User: The target is mouse heart fatty acid-binding protein: ADAFVGTWKLVDSKNFDDYMKSLGVGFATRQVASMTKPTTIIEKNGDTITIKTQSTFKNTEINFQLGIEFDEVTADDRKVKSLVTLDGGKLIHVQKWNGQETTLTRELVDGKLILTLTHGSVVSTRTYEKEA

The starting nanobody is: EVQLVESGGGLVQPGGSLTLSCAASGSIFEEYIMAWYRQAPGKKRELVAGISRTGNRLYMDSVKGRFTISRDNAKNSVYLQMNSLRAEDTAVYYCAAIRLSPRSPTYWGQGTLVTVSS

Modelled complex:
Amino acid sequence: ADAFVGTWKLVDSKNFDDYMKSLGVGFATRQVASMTKPTTIIEKNGDTITIKTQSTFKNTEINFQLGIEFDEVTADDRKVKSLVTLDGGKLIHVQKWNGQETTLTRELVDGKLILTLTHGSVVSTRTYEKEA
Amino acid sequence: EVQLVESGGGLVQPGGSLTLSCAASGSIFEEYIMAWYRQAPGKKRELVAGISRTGNRLYMDSVKGRFTISRDNAKNSVYLQMNSLRAEDTAVYYCAAIRLSPRSPTYWGQGTLVTVSS
Repeated sequence: ADAFVGTWKLVDSKNFDDYMKSLGVGFATRQVASMTKPTTIIEKNGDTITIKTQSTFKNTEINFQLGIEFDEVTADDRKVKSLVTLDGGKLIHVQKWNGQETTLTRELVDGKLILTLTHGSVVSTRTYEKEA
Repeated sequence: EVQLVESGGGLVQPGGSLTLSCAASGSIFEEYIMAWYRQAPGKKRELVAGISRTGNRLYMDSVKGRFTISRDNAKNSVYLQMNSLRAEDTAVYYCAAIRLSPRSPTYWGQGTLVTVSS
């Protein structure tokens, strides 16, 4: 089922500055990004999943099918190969570029959407609550 | 490339007001997020306020309700209206131009000093 479907608003963020720093994001941009509280909209139409992230300064959208690799340009302007799978109720999004990878894991815990961002030893946890 | 020049700093009493201005020159001003940062002696530079290309505004918590950021794309300028100033607002204030792509370089002005003291 599509328990991830909905509109989700950021309510907590931990260690996001270090995650962005590990990806090479500059100081000024990290401070702006850290002060924003984006909305994530997850939709499903047939086998296609759409994840939109909307914020004060930047909007992104990806469209994919589980298990099918796709090209993605990230919010921080990396050109990556992305693969999203569903494993153990978690939506696992792996991005690969230039011999590197980062993982964006989404899971539902007590009705909240928990986004865990992992790059090497750096882990960030961002918590969203459902709006509609 | 964008060149930024701040003005309007000075000495002001607690409770007073100042308006900071930042004039931009160079290429496409309206494509940048504009922001004010500040740095007090011995402290890290911190974001005070930001404004998107279309006028969406963002403020650090300690300045909400006291500071207002605005931009005038026709004049290639961004402003910071600072009201109800406190001693802890004392810092060098820097204007910054930030592209929507967060990996792009940031352009900085040289700063303008604001001192809040009796």

Model: Every effect on binding described here, like every structure, comes from computation rather than experiment.

User: Numbering each chain sequentially, what does p.Arg103Asn in the binder's CDR3 do?

Model: It is predicted to be harmless, but brings no gain and is not kept. Arg103 forms a salt bridge with target Asp76 and hydrogen bonds to the Leu23 and Asp76 backbones, whereas asparagine finds no lasting partner. New contacts elsewhere, with target Thr29 and Thr56, may compensate.

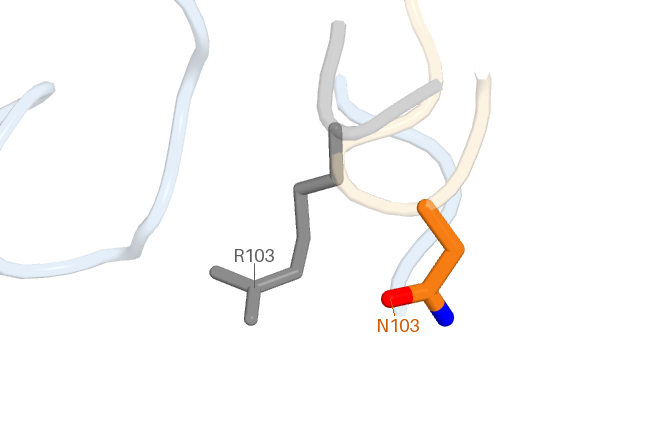
The p.Arg103Asn swap is overlaid on the new pose, old side chain gray and new orange, with no target residue (otherwise blue) close enough to draw. Here and below, any dashes link polar atoms that lie close in one sampled model; some don't hold up in repeat predictions, and the text doesn't count them.

User: What about p.Ser52Met and p.Leu58Tyr in CDR2, with p.Pro102His in CDR3?

Model: This variant is predicted to weaken binding greatly. Both CDR2 positions let go of target Phe57: Met52 lies against Val32 and Thr56, while Tyr58 meets Met35, Thr36 and Thr56. His102 trades packing on target Thr29 and Asp76 for a backbone hydrogen bond to Asp77. Uncovering Phe57 may be costly, but no swap can be singled out.

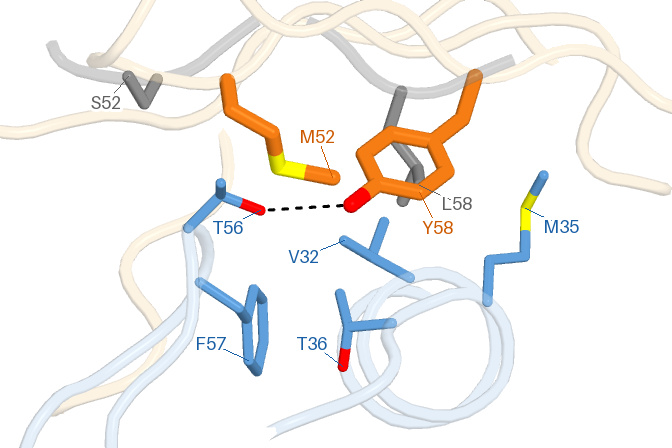
The swaps p.Leu58Tyr and p.Ser52Met appear with target Val32, Met35, Thr36, Thr56 and Phe57.

User: And p.Gly50Tyr in CDR2, with p.Ser101Tyr and p.Arg103Met in CDR3?

Model: The combination underperforms in silico. Tyr50 reaches target Val32 and Met35 and hydrogen bonds to Thr36 and Thr56, but binder Ser52 and Leu58 come off target Phe57. CDR3 also gives up Ser101's hydrogen bond to target Asp77 and Arg103's salt bridge, depriving two acidic side chains of polar partners.

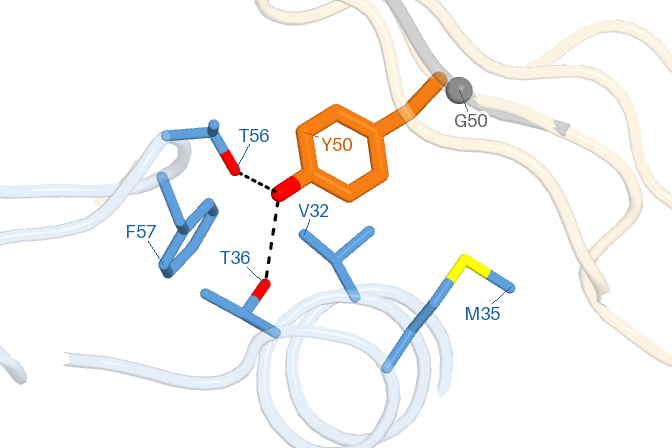
The p.Gly50Tyr swap is shown among target Val32, Met35, Thr36, Thr56 and Phe57.

User: How do p.Leu58Glu and CDR3's p.Arg99Thr fare?

Model: Predicted binding is about the same, so the starting design stays. Glu58 preserves leucine's packing against target Met35 and Phe57 and adds a hydrogen bond to Thr56. Position 99, previously unengaged, bonds through its backbone to target Thr29. Losses elsewhere, including binder Trp108's contact with target Phe27, may offset this.

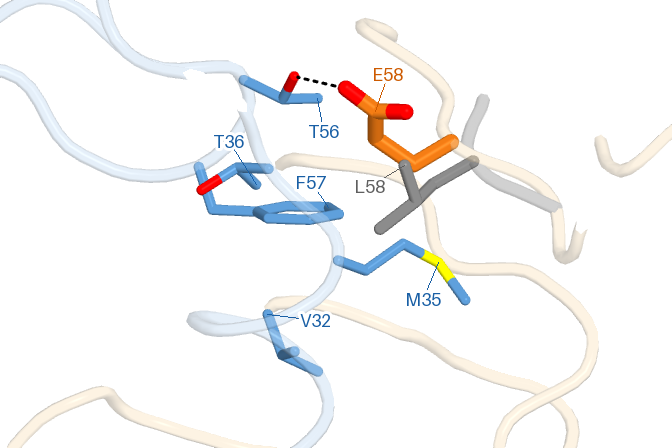
Target Val32, Met35, Thr36, Thr56 and Phe57 surround p.Leu58Glu.

User: What does p.Gly50Leu do alone?

Model: It is computed to be unfavorable. Glycine only grazes target Phe57. Leucine reaches target Val32, but binder Ser52 loses Phe57 and binder Leu58 shifts from Met35 to Thr36 and Thr56. A side chain here seems to displace its neighbors.

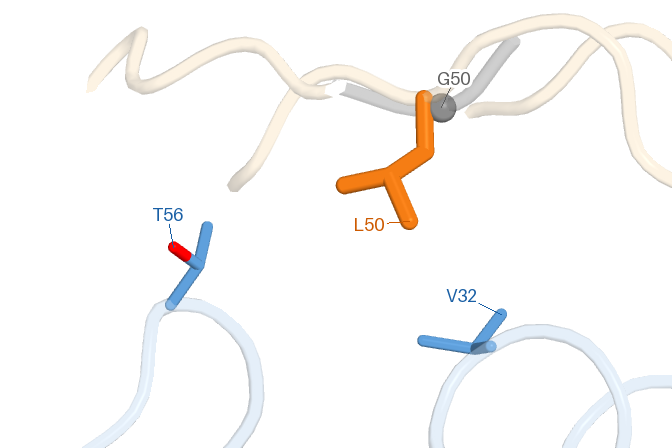
The p.Gly50Leu swap sits beside target Val32 and Thr56.

User: What about p.Ile51Phe and p.Leu58His in CDR2, plus p.Ile98Phe in CDR3?

Model: Together they are predicted to be harmful, and the nanobody docks differently. Phe51 loses isoleucine's faint touch on target Phe57, and His58 holds only target Met35. Phe98 extends from target Ala28 to Phe27 and Gln31. With the whole pose changed, the cause is unclear.

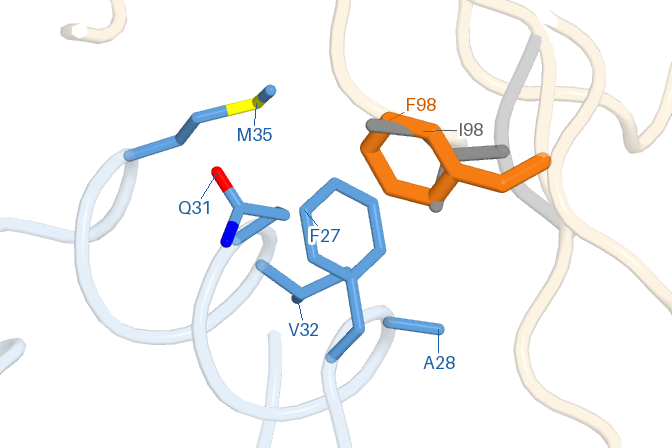
The p.Ile98Phe swap is overlaid on the new pose near target Phe27, Ala28, Gln31, Val32 and Met35.

User: And p.Leu58Phe by itself?

Model: This swap is predicted to weaken binding. The ring retains target Met35 and Phe57 and adds Val32, yet hydrogen bonds from binder Arg45 and Arg103 disappear. Its bulk may shift the nanobody, though the local contacts do not explain the drop.

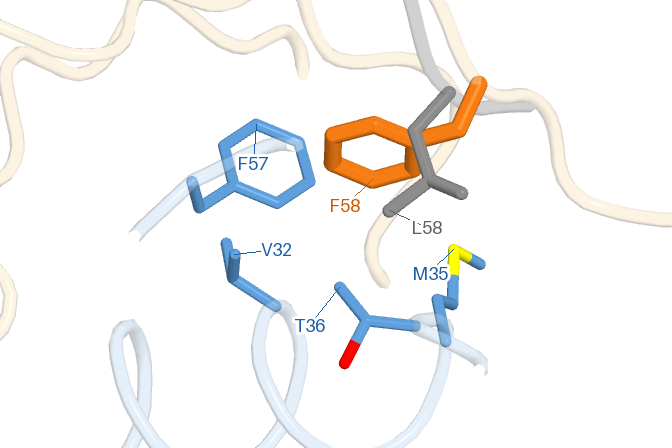
The p.Leu58Phe swap appears with target Val32, Met35, Thr36 and Phe57.

User: How does p.Asn56Tyr in CDR2 do?

Model: It underperforms in silico. Asparagine skims target Thr56 and Phe57, while tyrosine rests against Thr56. Binder Arg45 and Arg103 again lose hydrogen bonds, but such losses also occur in harmless variants, so they are an incomplete explanation.

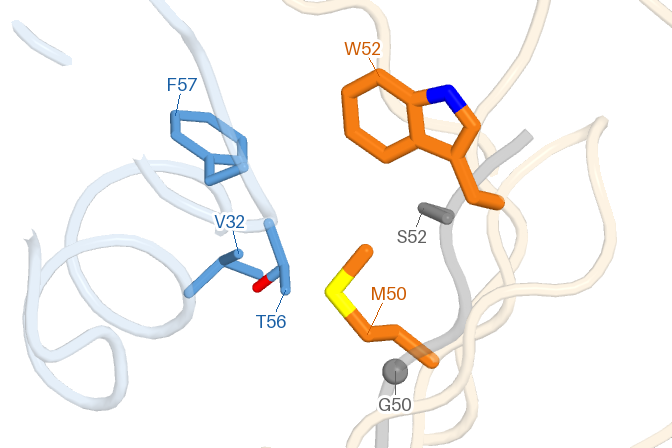
The swaps p.Ser52Trp and p.Gly50Met appear with target Val32, Thr56 and Phe57.

User: That pair, p.Gly50Met with p.Ser52Trp, precedes p.Asn56Tyr in the series. How does it compare with the starting design?

Model: It is computed to be highly unfavorable. No reliable docking arrangement emerges, so the new contacts are unknown. Both original residues are small and lie near target Phe57, where two bulky replacements may not fit. Neither this pair nor p.Asn56Tyr is kept.

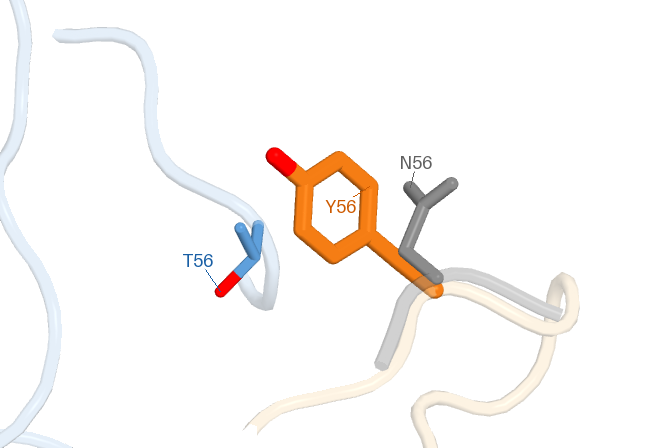
The p.Asn56Tyr swap is shown beside target Thr56.

User: What about p.Ser52His alone?

Model: It is predicted to be harmless, without earning a place. Histidine lies against target Phe57 as serine does, suggesting that position 52 tolerates a moderately larger side chain when that contact survives.

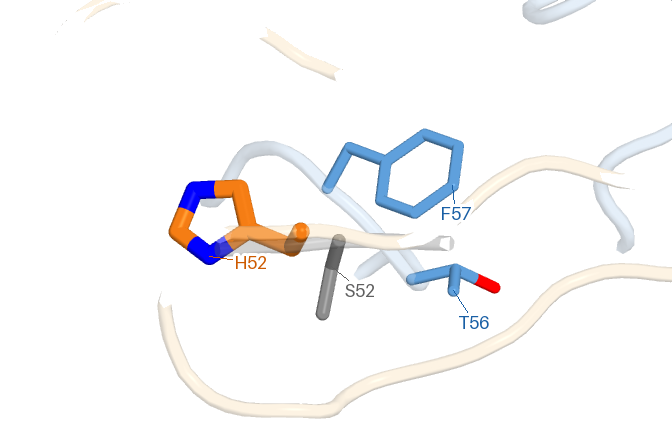
Target Thr56 and Phe57 are drawn beside p.Ser52His.

User: And p.Ile98Ser?

Model: A large weakening of binding is predicted, with no dependable pose. Ile98 covers Ala28 on a target helix. A small polar serine probably cannot replace that hydrophobic packing.

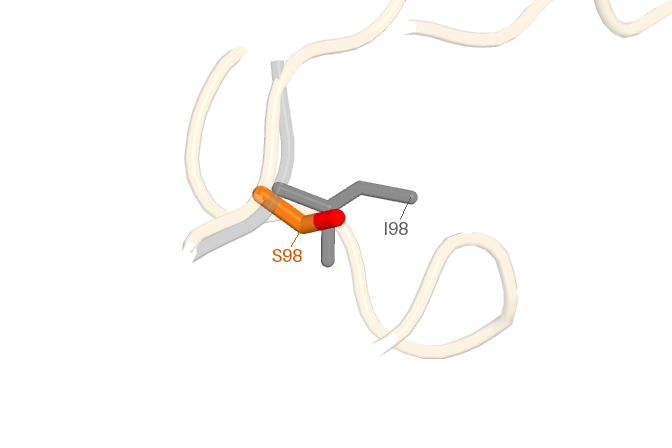
The p.Ile98Ser swap is overlaid on the new pose, with no target residue near enough to draw.

User: What happens with p.Leu58Ser and p.Pro102Phe?

Model: The pair is neutral in silico and is not kept. Ser58 still touches target Met35 and Phe57. Phe102 exchanges proline's packing on target Thr29 and Asp76 for contact with Arg78 and a backbone-to-backbone hydrogen bond with Asp76. The swaps could each be neutral or could cancel.

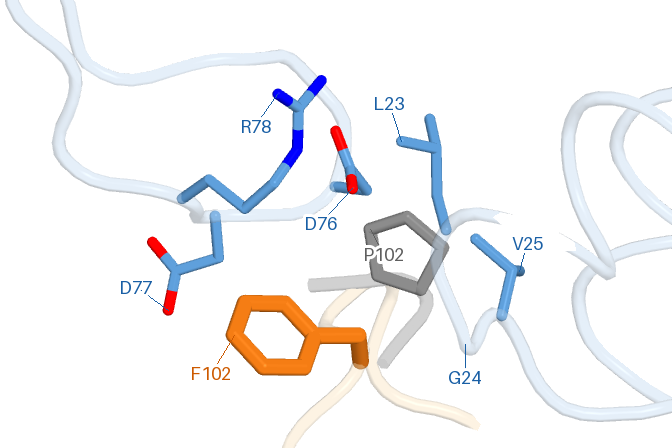
The p.Pro102Phe swap is overlaid on the new pose by target Leu23 to Val25 and Asp76 to Arg78.

User: How about p.Pro102Tyr alone?

Model: It is predicted to strengthen binding, and this variant becomes the best design so far. Tyrosine lies against target Asp77 and Arg78, and its backbone bonds to that of Asp76. Proline lacks an amide hydrogen, so replacing it plausibly permits this bond. Binder Ile98 and Leu100 also settle onto target Thr29, although Arg103 loses its bonds to the target backbone.

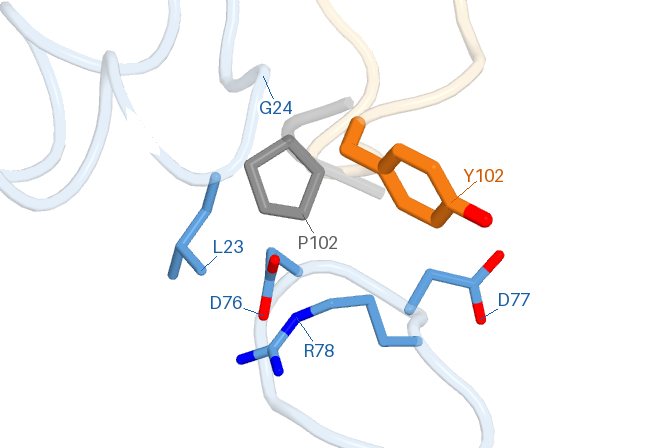
The p.Pro102Tyr swap is overlaid on the new pose near target Leu23, Gly24 and Asp76 to Arg78.

User: From there, what do p.Ile98Val and p.Tyr102Ile do?

Model: This variant outperforms the tyrosine design in silico, and both swaps carry forward. Val98 maintains packing on target Ala28 and Thr29. Ile102 keeps the backbone bond and target Arg78, and touches Gly24 and Asp76 instead of Asp77. Binder Leu100 gains target Val32. A branched side chain may fit better at 102, but neither swap is tested alone.

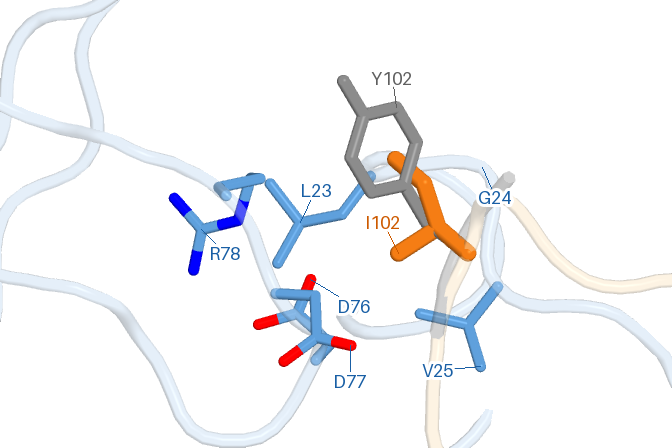
The p.Tyr102Ile swap appears with target Leu23 to Val25 and Asp76 to Arg78.

User: What about p.Gly50Ala with p.Arg103His and p.Thr106Leu in CDR3?

Model: They are predicted to be very harmful. Ala50 presses closer to target Phe57, but His103 loses arginine's remaining light touch on target Asp77, and Leu106 scarcely reaches target Ala28, which threonine covers. Binder Ser101 loses its hydrogen bond to Asp77, and framework Met60 leaves target Met35. Any of the swaps could contribute.

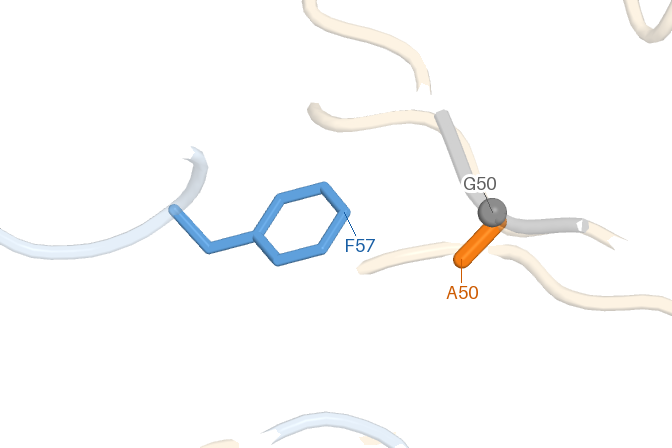
The p.Gly50Ala swap is drawn next to target Phe57.

User: And p.Arg53Gly in CDR2, with p.Leu58Glu and p.Arg103Phe?

Model: This set is computed to be favorable and becomes the best design so far. Position 53 has no steady contact either way. Glu58 hydrogen bonds to target Thr56 while preserving packing on Met35 and Phe57, and Phe103 rests on target Asp77, which arginine only brushes. Glu58 also appears in an earlier neutral variant, so it cannot take sole credit.

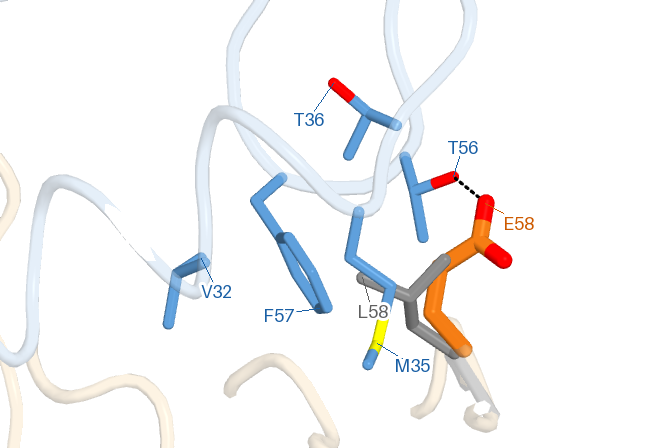
The p.Leu58Glu swap is shown among target Val32, Met35, Thr36, Thr56 and Phe57.

User: How do CDR2's p.Arg57Thr and p.Glu58Ile fare with p.Ile102Pro?

Model: They underperform badly in silico. Position 57 stays marginal beside target Thr56. Ile58 adds target Val32 but cannot hydrogen bond to Thr56. Pro102 loses the backbone bond and touches only target Asp76, dropping Gly24, Val25 and Arg78, while binder Phe103 leaves Asp77. Losses in both loops probably add up.

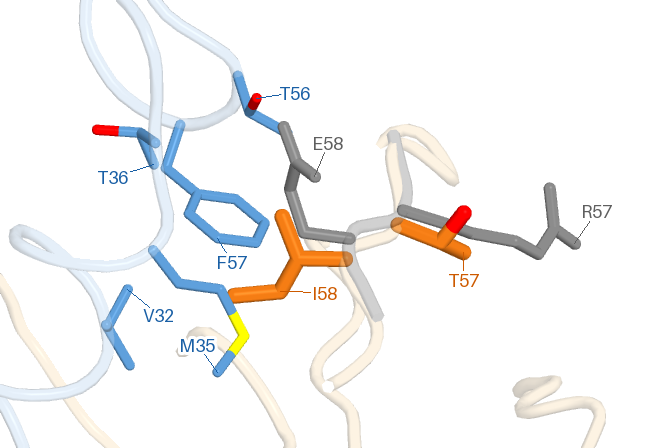
The swaps p.Glu58Ile and p.Arg57Thr appear with target Val32, Met35, Thr36, Thr56 and Phe57.

User: What about p.Arg57Ala, p.Ile102Pro and p.Phe103Gly?

Model: Binding is predicted to weaken sharply. Ala57 remains peripheral, but neighboring Asn56 loses target Thr56 and binder Ser52 loses target Phe57. Gly103 trades packing on target Asp77 for a backbone bond to Gly24. Pro102 keeps isoleucine's packing partners but lacks the bond to target Asp76, suggesting that bond matters, although both proline reversions also remove binder Arg57.

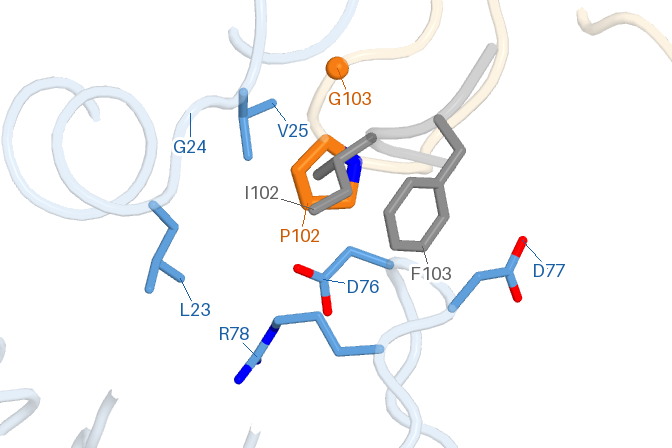
The swaps p.Ile102Pro and p.Phe103Gly appear with target Leu23 to Val25 and Asp76 to Arg78.

User: Which design is best overall?

Model: The one carrying p.Arg53Gly, p.Leu58Glu, p.Ile98Val, p.Pro102Ile and p.Arg103Phe, which far outperforms the start in silico and has a confidently predicted interface.

Its sequence is: EVQLVESGGGLVQPGGSLTLSCAASGSIFEEYIMAWYRQAPGKKRELVAGISGTGNREYMDSVKGRFTISRDNAKNSVYLQMNSLRAEDTAVYYCAAVRLSIFSPTYWGQGTLVTVSS

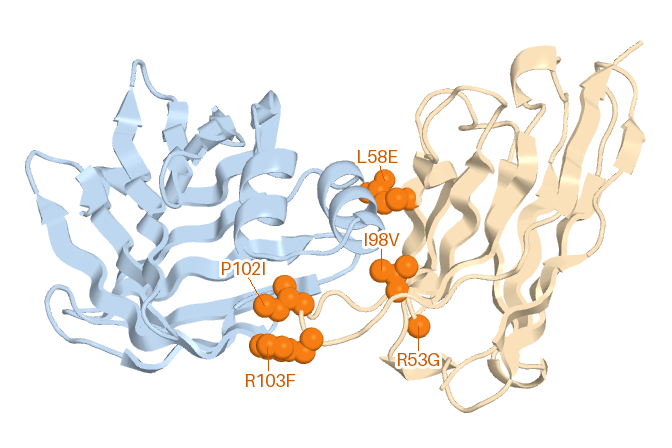
The whole complex shows the target in pale blue and the binder in pale orange, with changed side chains as orange spheres.

User: What does this target want from a binder?

Model: The predictions favor covering the target's helical face, from Phe27 to Met35, with framework Tyr37, Arg45, Leu47 and Trp108, supported by Leu100, Thr106 and a branched hydrophobic residue at 98.

At target Asp76 to Arg78, they favor a binder residue at 102 that offers both a backbone amide hydrogen and packing, such as isoleucine or tyrosine. Beside it, the best design has hydrogen-bonding Ser101 and aromatic Phe103, and the original salt bridge appears dispensable.

Around target Thr56 and Phe57, they favor keeping binder Ile33, Gly50 and Asn56, with serine or histidine at 52 and a residue such as glutamate at 58 that both packs and hydrogen bonds. They disfavor bulk at 50, aromatic rings at 56 or 58, serine at 98 and proline at 102.